Mutating a nanobody against a Flavobacteriaceae thioredoxin

The nanobody covered a patch of this Flavobacteriaceae thioredoxin where helices met an exposed strand, with loops on either side. The surface offered nonpolar side chains, free backbone groups and scattered charges. All structures and outcomes here were computed rather than measured, with each effect drawn from a comparison of predicted interfaces.

Target sequence: MKKILFILLFTVFTSINGIAQGLTWHTNMDEAFDIAAKEEKPLMLFFTGSDWCGWCIKLQNEVFKTADFKKWAKDNVVLVELDYPKRTPQAQELKTQNYELQRMFNVRGYPTVFFANPQNMAEGKKNLNSLGSTGFVRGGAEKWLAVANNIIKK

Starting nanobody: QVQLQESGGGLVQPGGSLRLSCTASESFAKFYTFGWYRQISGKERELVARIISPSGETDYSDSVKGRFTITRDNTKNTVYLQMNSLKRGDTAVYYCNAENTLKFFTLNIWGQGTQVTVSS

Predicted complex (target, then binder):
């Protein structure tokens, strides 16, 4: 009975993962932090304006949608999308989270891609150890990933 | 984003003094709690001194109390560590740290480190 339940949970999990087989972009920072801490991977925080930021869309098209980025990201980071839409409705909880994170990271321009190592602390405190940040980088995925790799190797 | 630039490390004899500086790249640094940490070779990074925002309250490890002083100059976005009566056991890489806490998350920003060597 435990093996049958484990198999059923595994098949449901693989079906969900199969649907999201490309990349998972988390929107919940607490969830992303816990996954990144468990997997011992840095967080990659993408501060973006999905419905107004031309340079953000260019970064997504030239880098984040490429096969090279998807392969690299799956192995190297936990992805978080922090969106600041101007025309698209956003749940109040998500809007509040994203506003607070923008202030914490002192984000002043878009796109901003921030890398941090998660570290659990005593009494449920969660440290984000900054590794650095980048934005748009000319030269496509190859050049962008060279910059990102230099940041996360700290 | 905030970047930290450290300076003032070097070679000094036992009993000597050094002053470390850490300059933050942005004027809002007054909202950050600043600290100096060190990593003695073969050991984990440890707290040396901290100046807490916004109170200005300071905190020191027992090994440096009475010898080291942390101060902050908000007009220059700079934090100092005055190190007096240096001992061979103070030899380490010294790191500036800036902390920004919101709810249960704490963002930590680290400098590159500066070597302090206490040797005759």
């Amino acid at each position: 009975m435990k093996k049958i339940l484990f198999i059923l949970l595994f098949t449901v999990f693989t079906s969900i993962n199969g649907i999201a087989q490309g990349l998972t972009w988390h929107t919940n920072m607490d969830e992303a932090f816990d996954i990144a801490a468990k997997e011992e991977k840095p967080l990659m925080l993408f501060f973006t304006g999905s419905d107004w930021c031309g340079w953000c869309i260019k970064l997504q098209n030239e880098v984040f949608k490429t096969a090279d980025f998807k392969k690299w990201a799956k192995d190297n980071v936990v992805l978080v999308e922090l969106d600041y839409p101007k025309r698209t409705p956003q749940a109040q909880e998500l809007k509040t989270q994203n506003y607070e994170l923008q202030r914490m990271f002192n984000v002043r321009g878009y796109p901003t891609v921030f890398f941090a190592n998660p570290q659990n602390m005593a009494e449920g405190k969660k440290n984000l150890n900054s590794l650095g940040s980048t934005g748009f980088v000319r030269g496509g995925a190859e050049k962008w990933l060279a910059v990102a790799n230099n940041i996360i190797k700290k | 984003q905030v970047q930290l630039q450290e300076s003032g490390g070097g070679l000094v004899q036992p009993g000597g003094s050094l002053r470390l500086s850490c300059t933050a790249s942005e004027s809002f640094a007054k909202f950050y709690t600043f600290g100096w940490y060190r990593q003695i070779s073969g050991k984990e990074r440890e707290l040396v001194a901290r100046i807490i925002s916004p109170s200005g309250e300071t905190d020191y490890s027992d090994s440096v109390k009475g010898r080291f002083t942390i101060t902050r100059d908000n007009t220059k976005n700079t934090v100092y560590l005055q190190m007096n009566s240096l001992k061979r056991g103070d030899t380490a890489v010294y790191y500036c740290n800036a902390e920004n806490t919101l709810k249960f998350f704490t963002l930590n920003i680290w400098g590159q480190g500066t070597q302090v060597t206490v040797s005759s």

Numbering runs sequentially along each chain, not by an antibody scheme. The numbers overlap, so target residues are marked as such and all others belong to the binder.

In the starting design, CDR3 ran alongside the target strand, making backbone hydrogen bonds to target K126, L128 and S130. F105 and L107 packed on nearby nonpolar groups, CDR1 reached target N106 and R108, and framework residues Q1 and W110 also touched the target. This design was the first lead, and each variant was built on the current lead.

1. Carrying E26K and N108A, the binder was predicted to bind worse than the starting design. In CDR1, E26 had formed a salt bridge with target R108 and a hydrogen bond to target N106, and lysine kept neither. In CDR3, A108 retained its backbone bonds, while K103 lost its salt bridge to target E100. Reversing a charge beside an arginine was a plausible cost, though it was not tested alone.

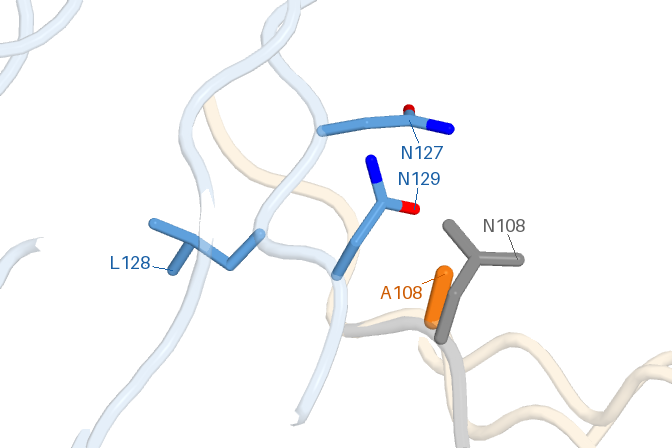
N108A is shown with target N127, L128 and N129, with the old side chain gray, the new one orange and target residues blue. In every panel, a dashed line is a polar contact in that particular model; the text follows the consensus of the predictions, so the two can differ.

2. It would seem that T101V and L102T, both in CDR3, left predicted affinity higher. Position 101 still only grazed target M104, but the smaller T102 packed on it as well as on target E100. N100 also settled against that methionine and K30 against target N106, though K30 now lay near the like charge of target R108. The closer fit may have outweighed the loss of the K103 salt bridge and of F104's backbone bond to target K126. Both mutations entered the lead.

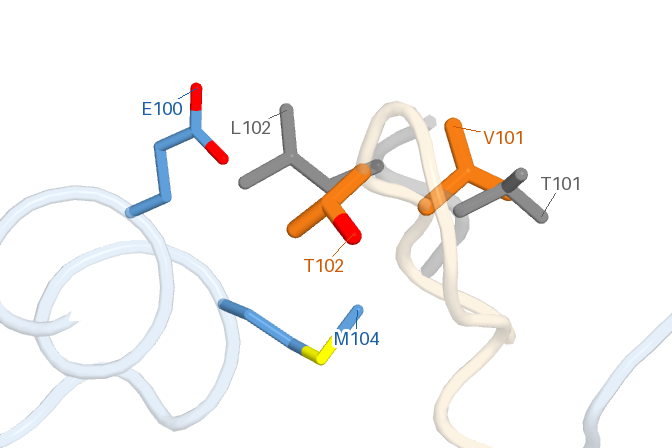
L102T and T101V are shown with target E100 and M104.

3. Next to the current lead, the T102K and F104Y variant bound worse in the model. K102 stopped packing on target E100 and brought a positive charge near target R103, a likely source of repulsion. Y104, like the phenylalanine, made only glancing contact. The recently gained packing by K30 and N100 disappeared.

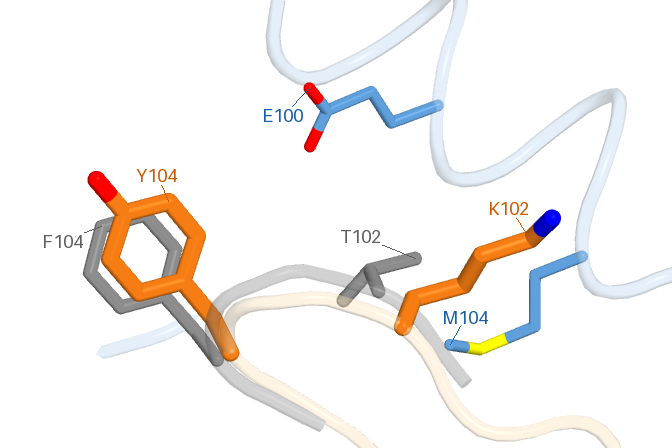
T102K and F104Y are shown with target E100 and M104.

4. With T102L and F104W, the binder was expected to bind less well than the current lead. Leucine packed on the same target residues as threonine, E100 and M104, and the larger ring at 104 still only brushed target K126. K30 and N100 again lost their packing, suggesting that extra bulk in this stretch disturbed its neighbors.

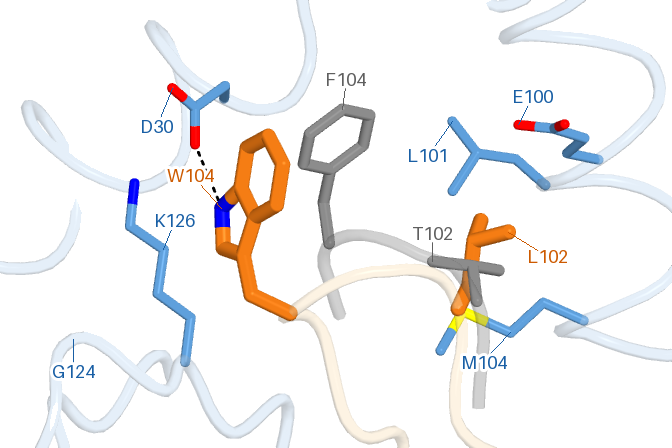
T102L and F104W are shown with target D30, E100, L101, M104, G124 and K126.

5. The CDR3 mutations N100R and T106Y appeared to lower predicted affinity. R100 added a hydrogen bond to the backbone of target R103, and Y106 added packing on target K125 and N127 while keeping its backbone bonds. Only K30's packing on target N106 was lost, so the contacts did not readily explain the result.

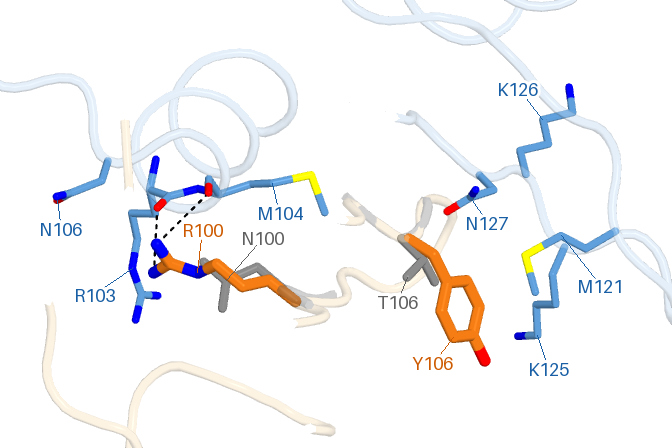
T106Y and N100R are shown with target R103, M104, N106, M121, K125, K126 and N127.

6. Compared with the current lead, the E26S and L107N variant was predicted to bind far worse, and it could not be placed reliably on the target. By now E26 had only faint contacts, whereas L107 packed on target M104, F105, L128 and S130. A polar amide in that largely nonpolar site was the likelier culprit.

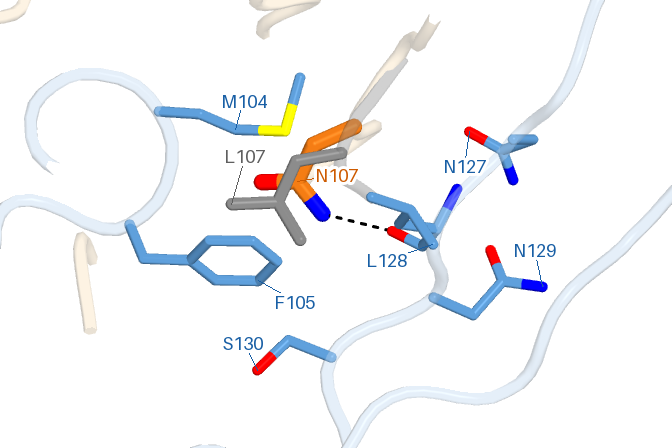
L107N is shown with target M104, F105, N127, L128, N129 and S130.

7. Carrying T106A and N108Q, the binder bound better than the current lead in the model. Both positions kept their backbone bonds, 106 to target K126 and L128, and 108 to target L128 and S130. The longer glutamine now packed on target N127 as well as N129. That reach may have helped, as may the smaller side chain at 106, and the two were carried forward together.

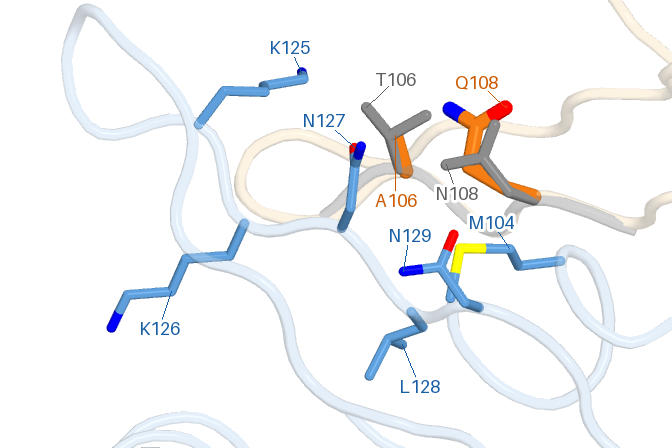
N108Q and T106A are shown with target M104, K125, K126, N127, L128 and N129.

8. It would seem that F31H in CDR1 and I109S in CDR3 left computed affinity far lower. Neither original residue had more than skimmed the target, and neither replacement did more. E26 regained its hydrogen bond to target N106, but N100 lost its packing on target M104, and T102 on target E100. The two nonpolar side chains may have been supporting the binder's own loops.

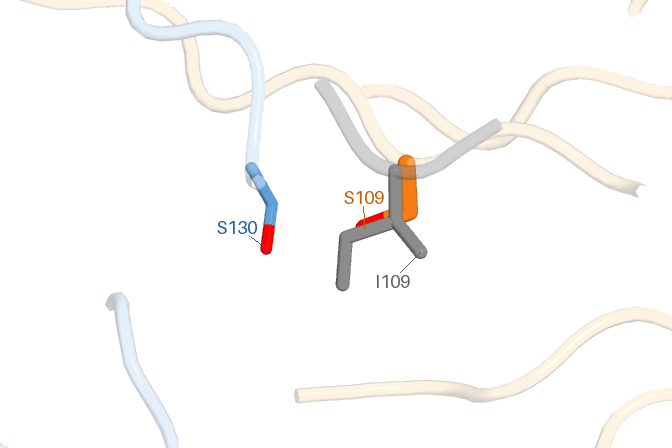
I109S is shown with target S130.

9. Next to the current lead, the F104I and F105I variant was predicted to bind far worse, with no dependable arrangement of the complex. F104 had been marginal, but F105 had nestled among target M29, D30, F33, M104, K126 and L128. A shorter, branched side chain probably could not fill that pocket as the flat ring had.

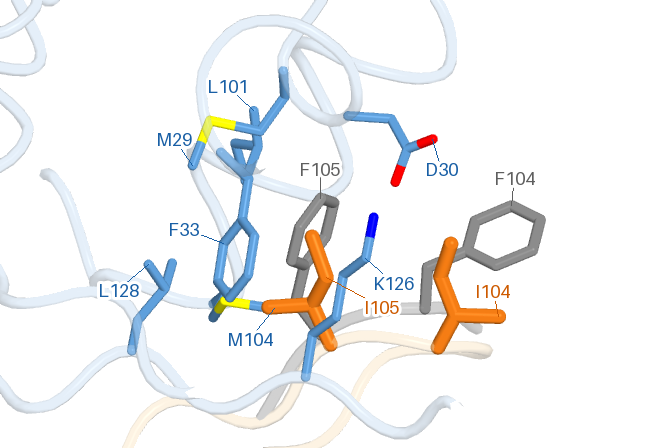
F105I and F104I are shown with target M29, D30, F33, L101, M104, K126 and L128.

10. With F105Y and Q108E, the binder was expected to bind far less well than the current lead. Y105 hydrogen bonded to target D30 but lost contact with target F33. E108 hydrogen bonded to target N127 but no longer packed on target N129, and W110 lost its bond to that residue. Y32 gained a bond to the backbone of target M104, while N100 and T102 lost packing. The new polar contacts apparently did not repay the poorer fit.

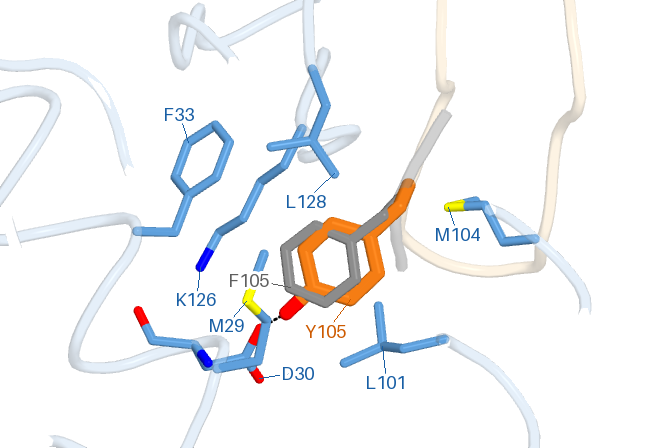
F105Y is shown with target M29, D30, F33, L101, M104, K126 and L128.

11. Q108Y and I109H appeared to leave predicted affinity lower. Y108 kept the backbone bonds and the packing on target N127 but gave up target N129, perhaps because a rigid ring suited the spot less than a flexible amide. H109 and L107 gained packing on target S130, and E26 bonded to target N106, without making up the difference.

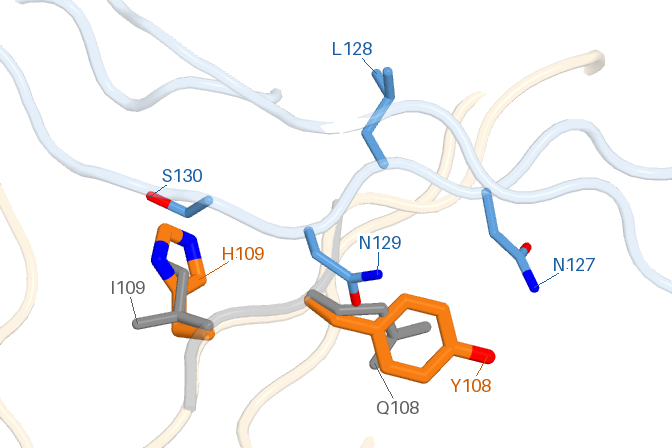
Q108Y and I109H are shown with target N127, L128, N129 and S130.

12. Set against the current lead, the F104L and A106G variant bound worse in the model. L104 restored the backbone bond to target K126 and G106 kept its own backbone bonds, but T102 lost its packing on target E100. Glycine may have made the paired strand too flexible.

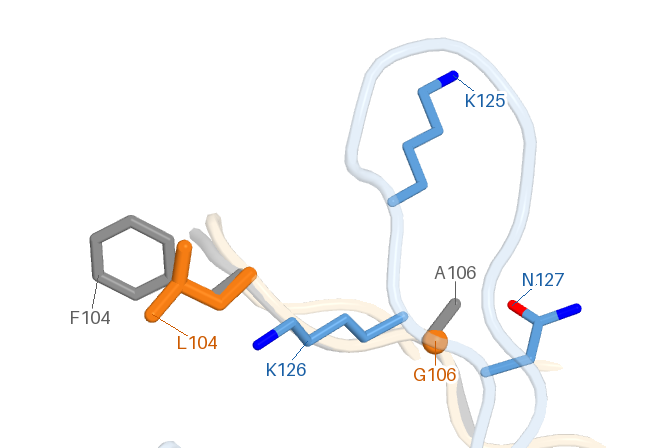
A106G and F104L are shown with target K125, K126 and N127.

13. Carrying K30R in CDR1, the binder was predicted to bind worse than the current lead. Arginine packed on target N106 as lysine had, and its charge no longer sat close to target R108. That looked favorable, so the contacts left the decline unexplained.

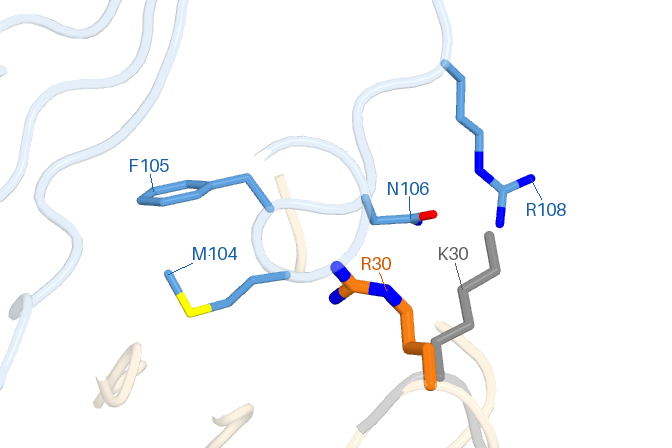
K30R is shown with target M104, F105, N106 and R108.

14. It would seem that A106S left modelled affinity lower. Serine kept the backbone bonds and added a hydrogen bond to target N127, while Q1 gained packing on target G132 and L107 on target S130. No contact loss accounted for the result. A hydroxyl must give up water to bond at an interface, and here that exchange may have been unfavorable.

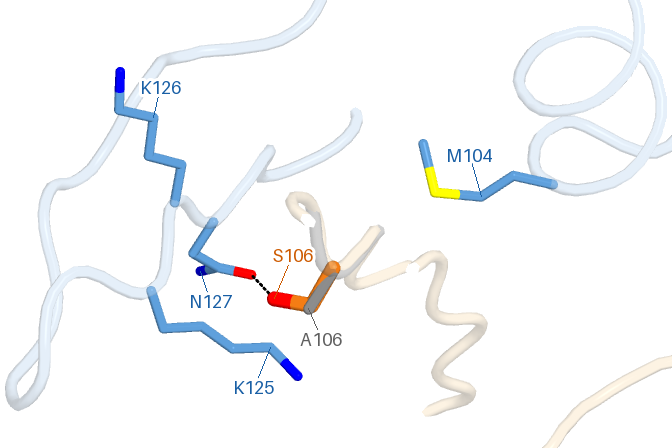
A106S is shown with target M104, K125, K126 and N127.

15. Next to the current lead, the F105D variant was predicted to bind far worse, and its position on the target became uncertain. This single mutation showed how much depended on position 105. Aspartate removed the ring from a mostly nonpolar pocket and would have brought a negative charge near target D30.

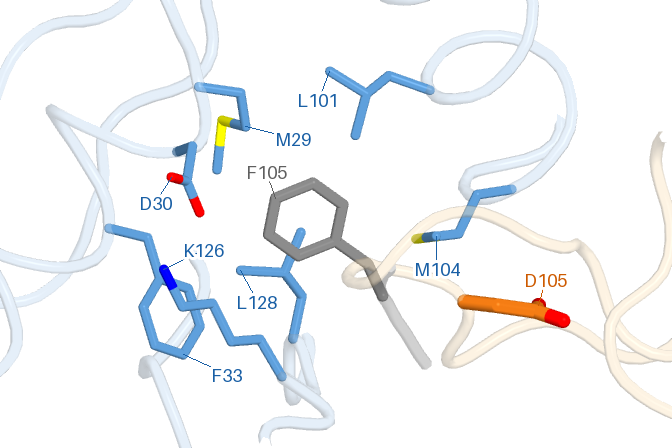
F105D is shown with target M29, D30, F33, L101, M104, K126 and L128.

16. Carrying F104D, the binder was predicted to bind better than the current lead. The phenylalanine had only grazed target K125 and K126. Aspartate restored the backbone bond to target K126, despite lying near the like charge of target D30. V101 now packed on target K125, T102 gained a backbone hydrogen bond with it, and Q1 packed on target G132. L104 had also made the K126 bond, so the benefit may have come from a small acidic residue letting the wider loop settle beside the target's lysines. D104 joined the lead.

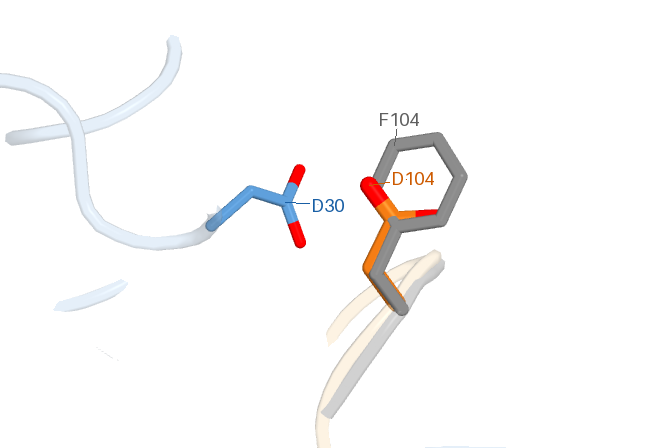
F104D is shown with target D30.

17. D104Y and F105L appeared to leave predicted affinity far lower. Y104 kept the backbone bond, but L105 no longer reached target M29 or D30. V101 lost its packing on target K125 and N100 on target M104, while Y32 and I109 gained contacts. An underfilled pocket and the loss of aspartate could both have contributed.

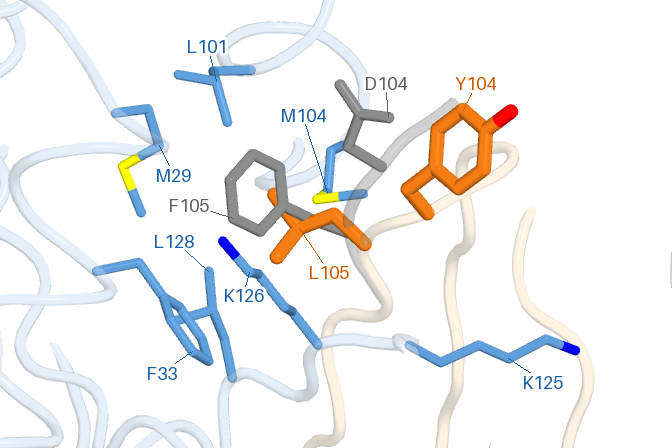
F105L and D104Y are shown with target M29, F33, L101, M104, K125, K126 and L128.

18. Compared with the current lead, the L107K variant bound far worse in the model. Lysine still packed on target M104 and F105 but lost target L128 and S130. Q1 also lost its packing on target F114 and G132, and N100 its bond to the backbone of target M104. A charge in this nonpolar site seemed to unsettle contacts well beyond it.

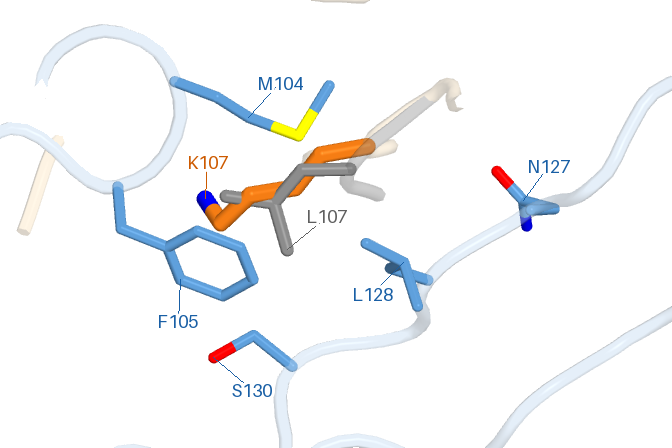
L107K is shown with target M104, F105, N127, L128 and S130.

The best design overall was variant 16, which carried T101V, L102T, F104D, T106A and N108Q, all in CDR3. It was predicted to bind far better than the starting design, and its interface was modelled with confidence.

Final nanobody: QVQLQESGGGLVQPGGSLRLSCTASESFAKFYTFGWYRQISGKERELVARIISPSGETDYSDSVKGRFTITRDNTKNTVYLQMNSLKRGDTAVYYCNAENVTKDFALQIWGQGTQVTVSS

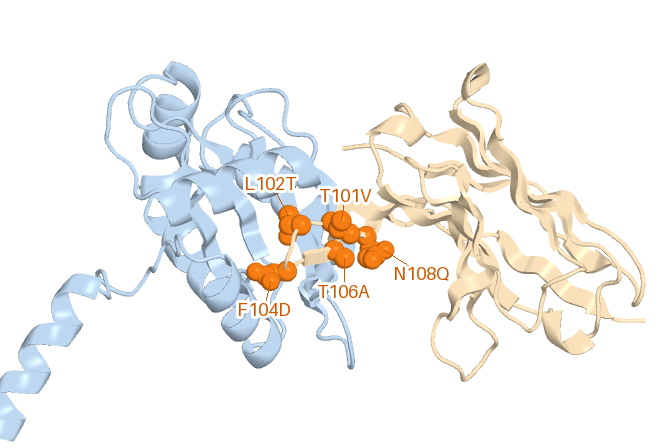
The final complex is shown with the target pale blue, the binder pale orange and the side chains that differ from the start as orange spheres.

For this target, the predictions favored a CDR3 that paired with the exposed strand through the backbone of positions 104, 106 and 108, anchored by two nonpolar side chains. Position 105 called for phenylalanine in the pocket lined by target M29, F33, M104 and L128, and position 107 for leucine against target M104, F105 and L128. Every variant that replaced either was predicted to bind far worse.

Around those anchors, the predictions favored aspartate at 104 and alanine at 106. Valine at 101, threonine at 102 and glutamine at 108, which lay across target N127 and N129, also featured, although each arrived as part of a pair. They argued against charged or polar anchors, bulk at 102 and 104, and making F31 and I109 polar together. An added hydrogen bond was not reason enough to keep a mutation, since several variants gained one and still lost predicted affinity.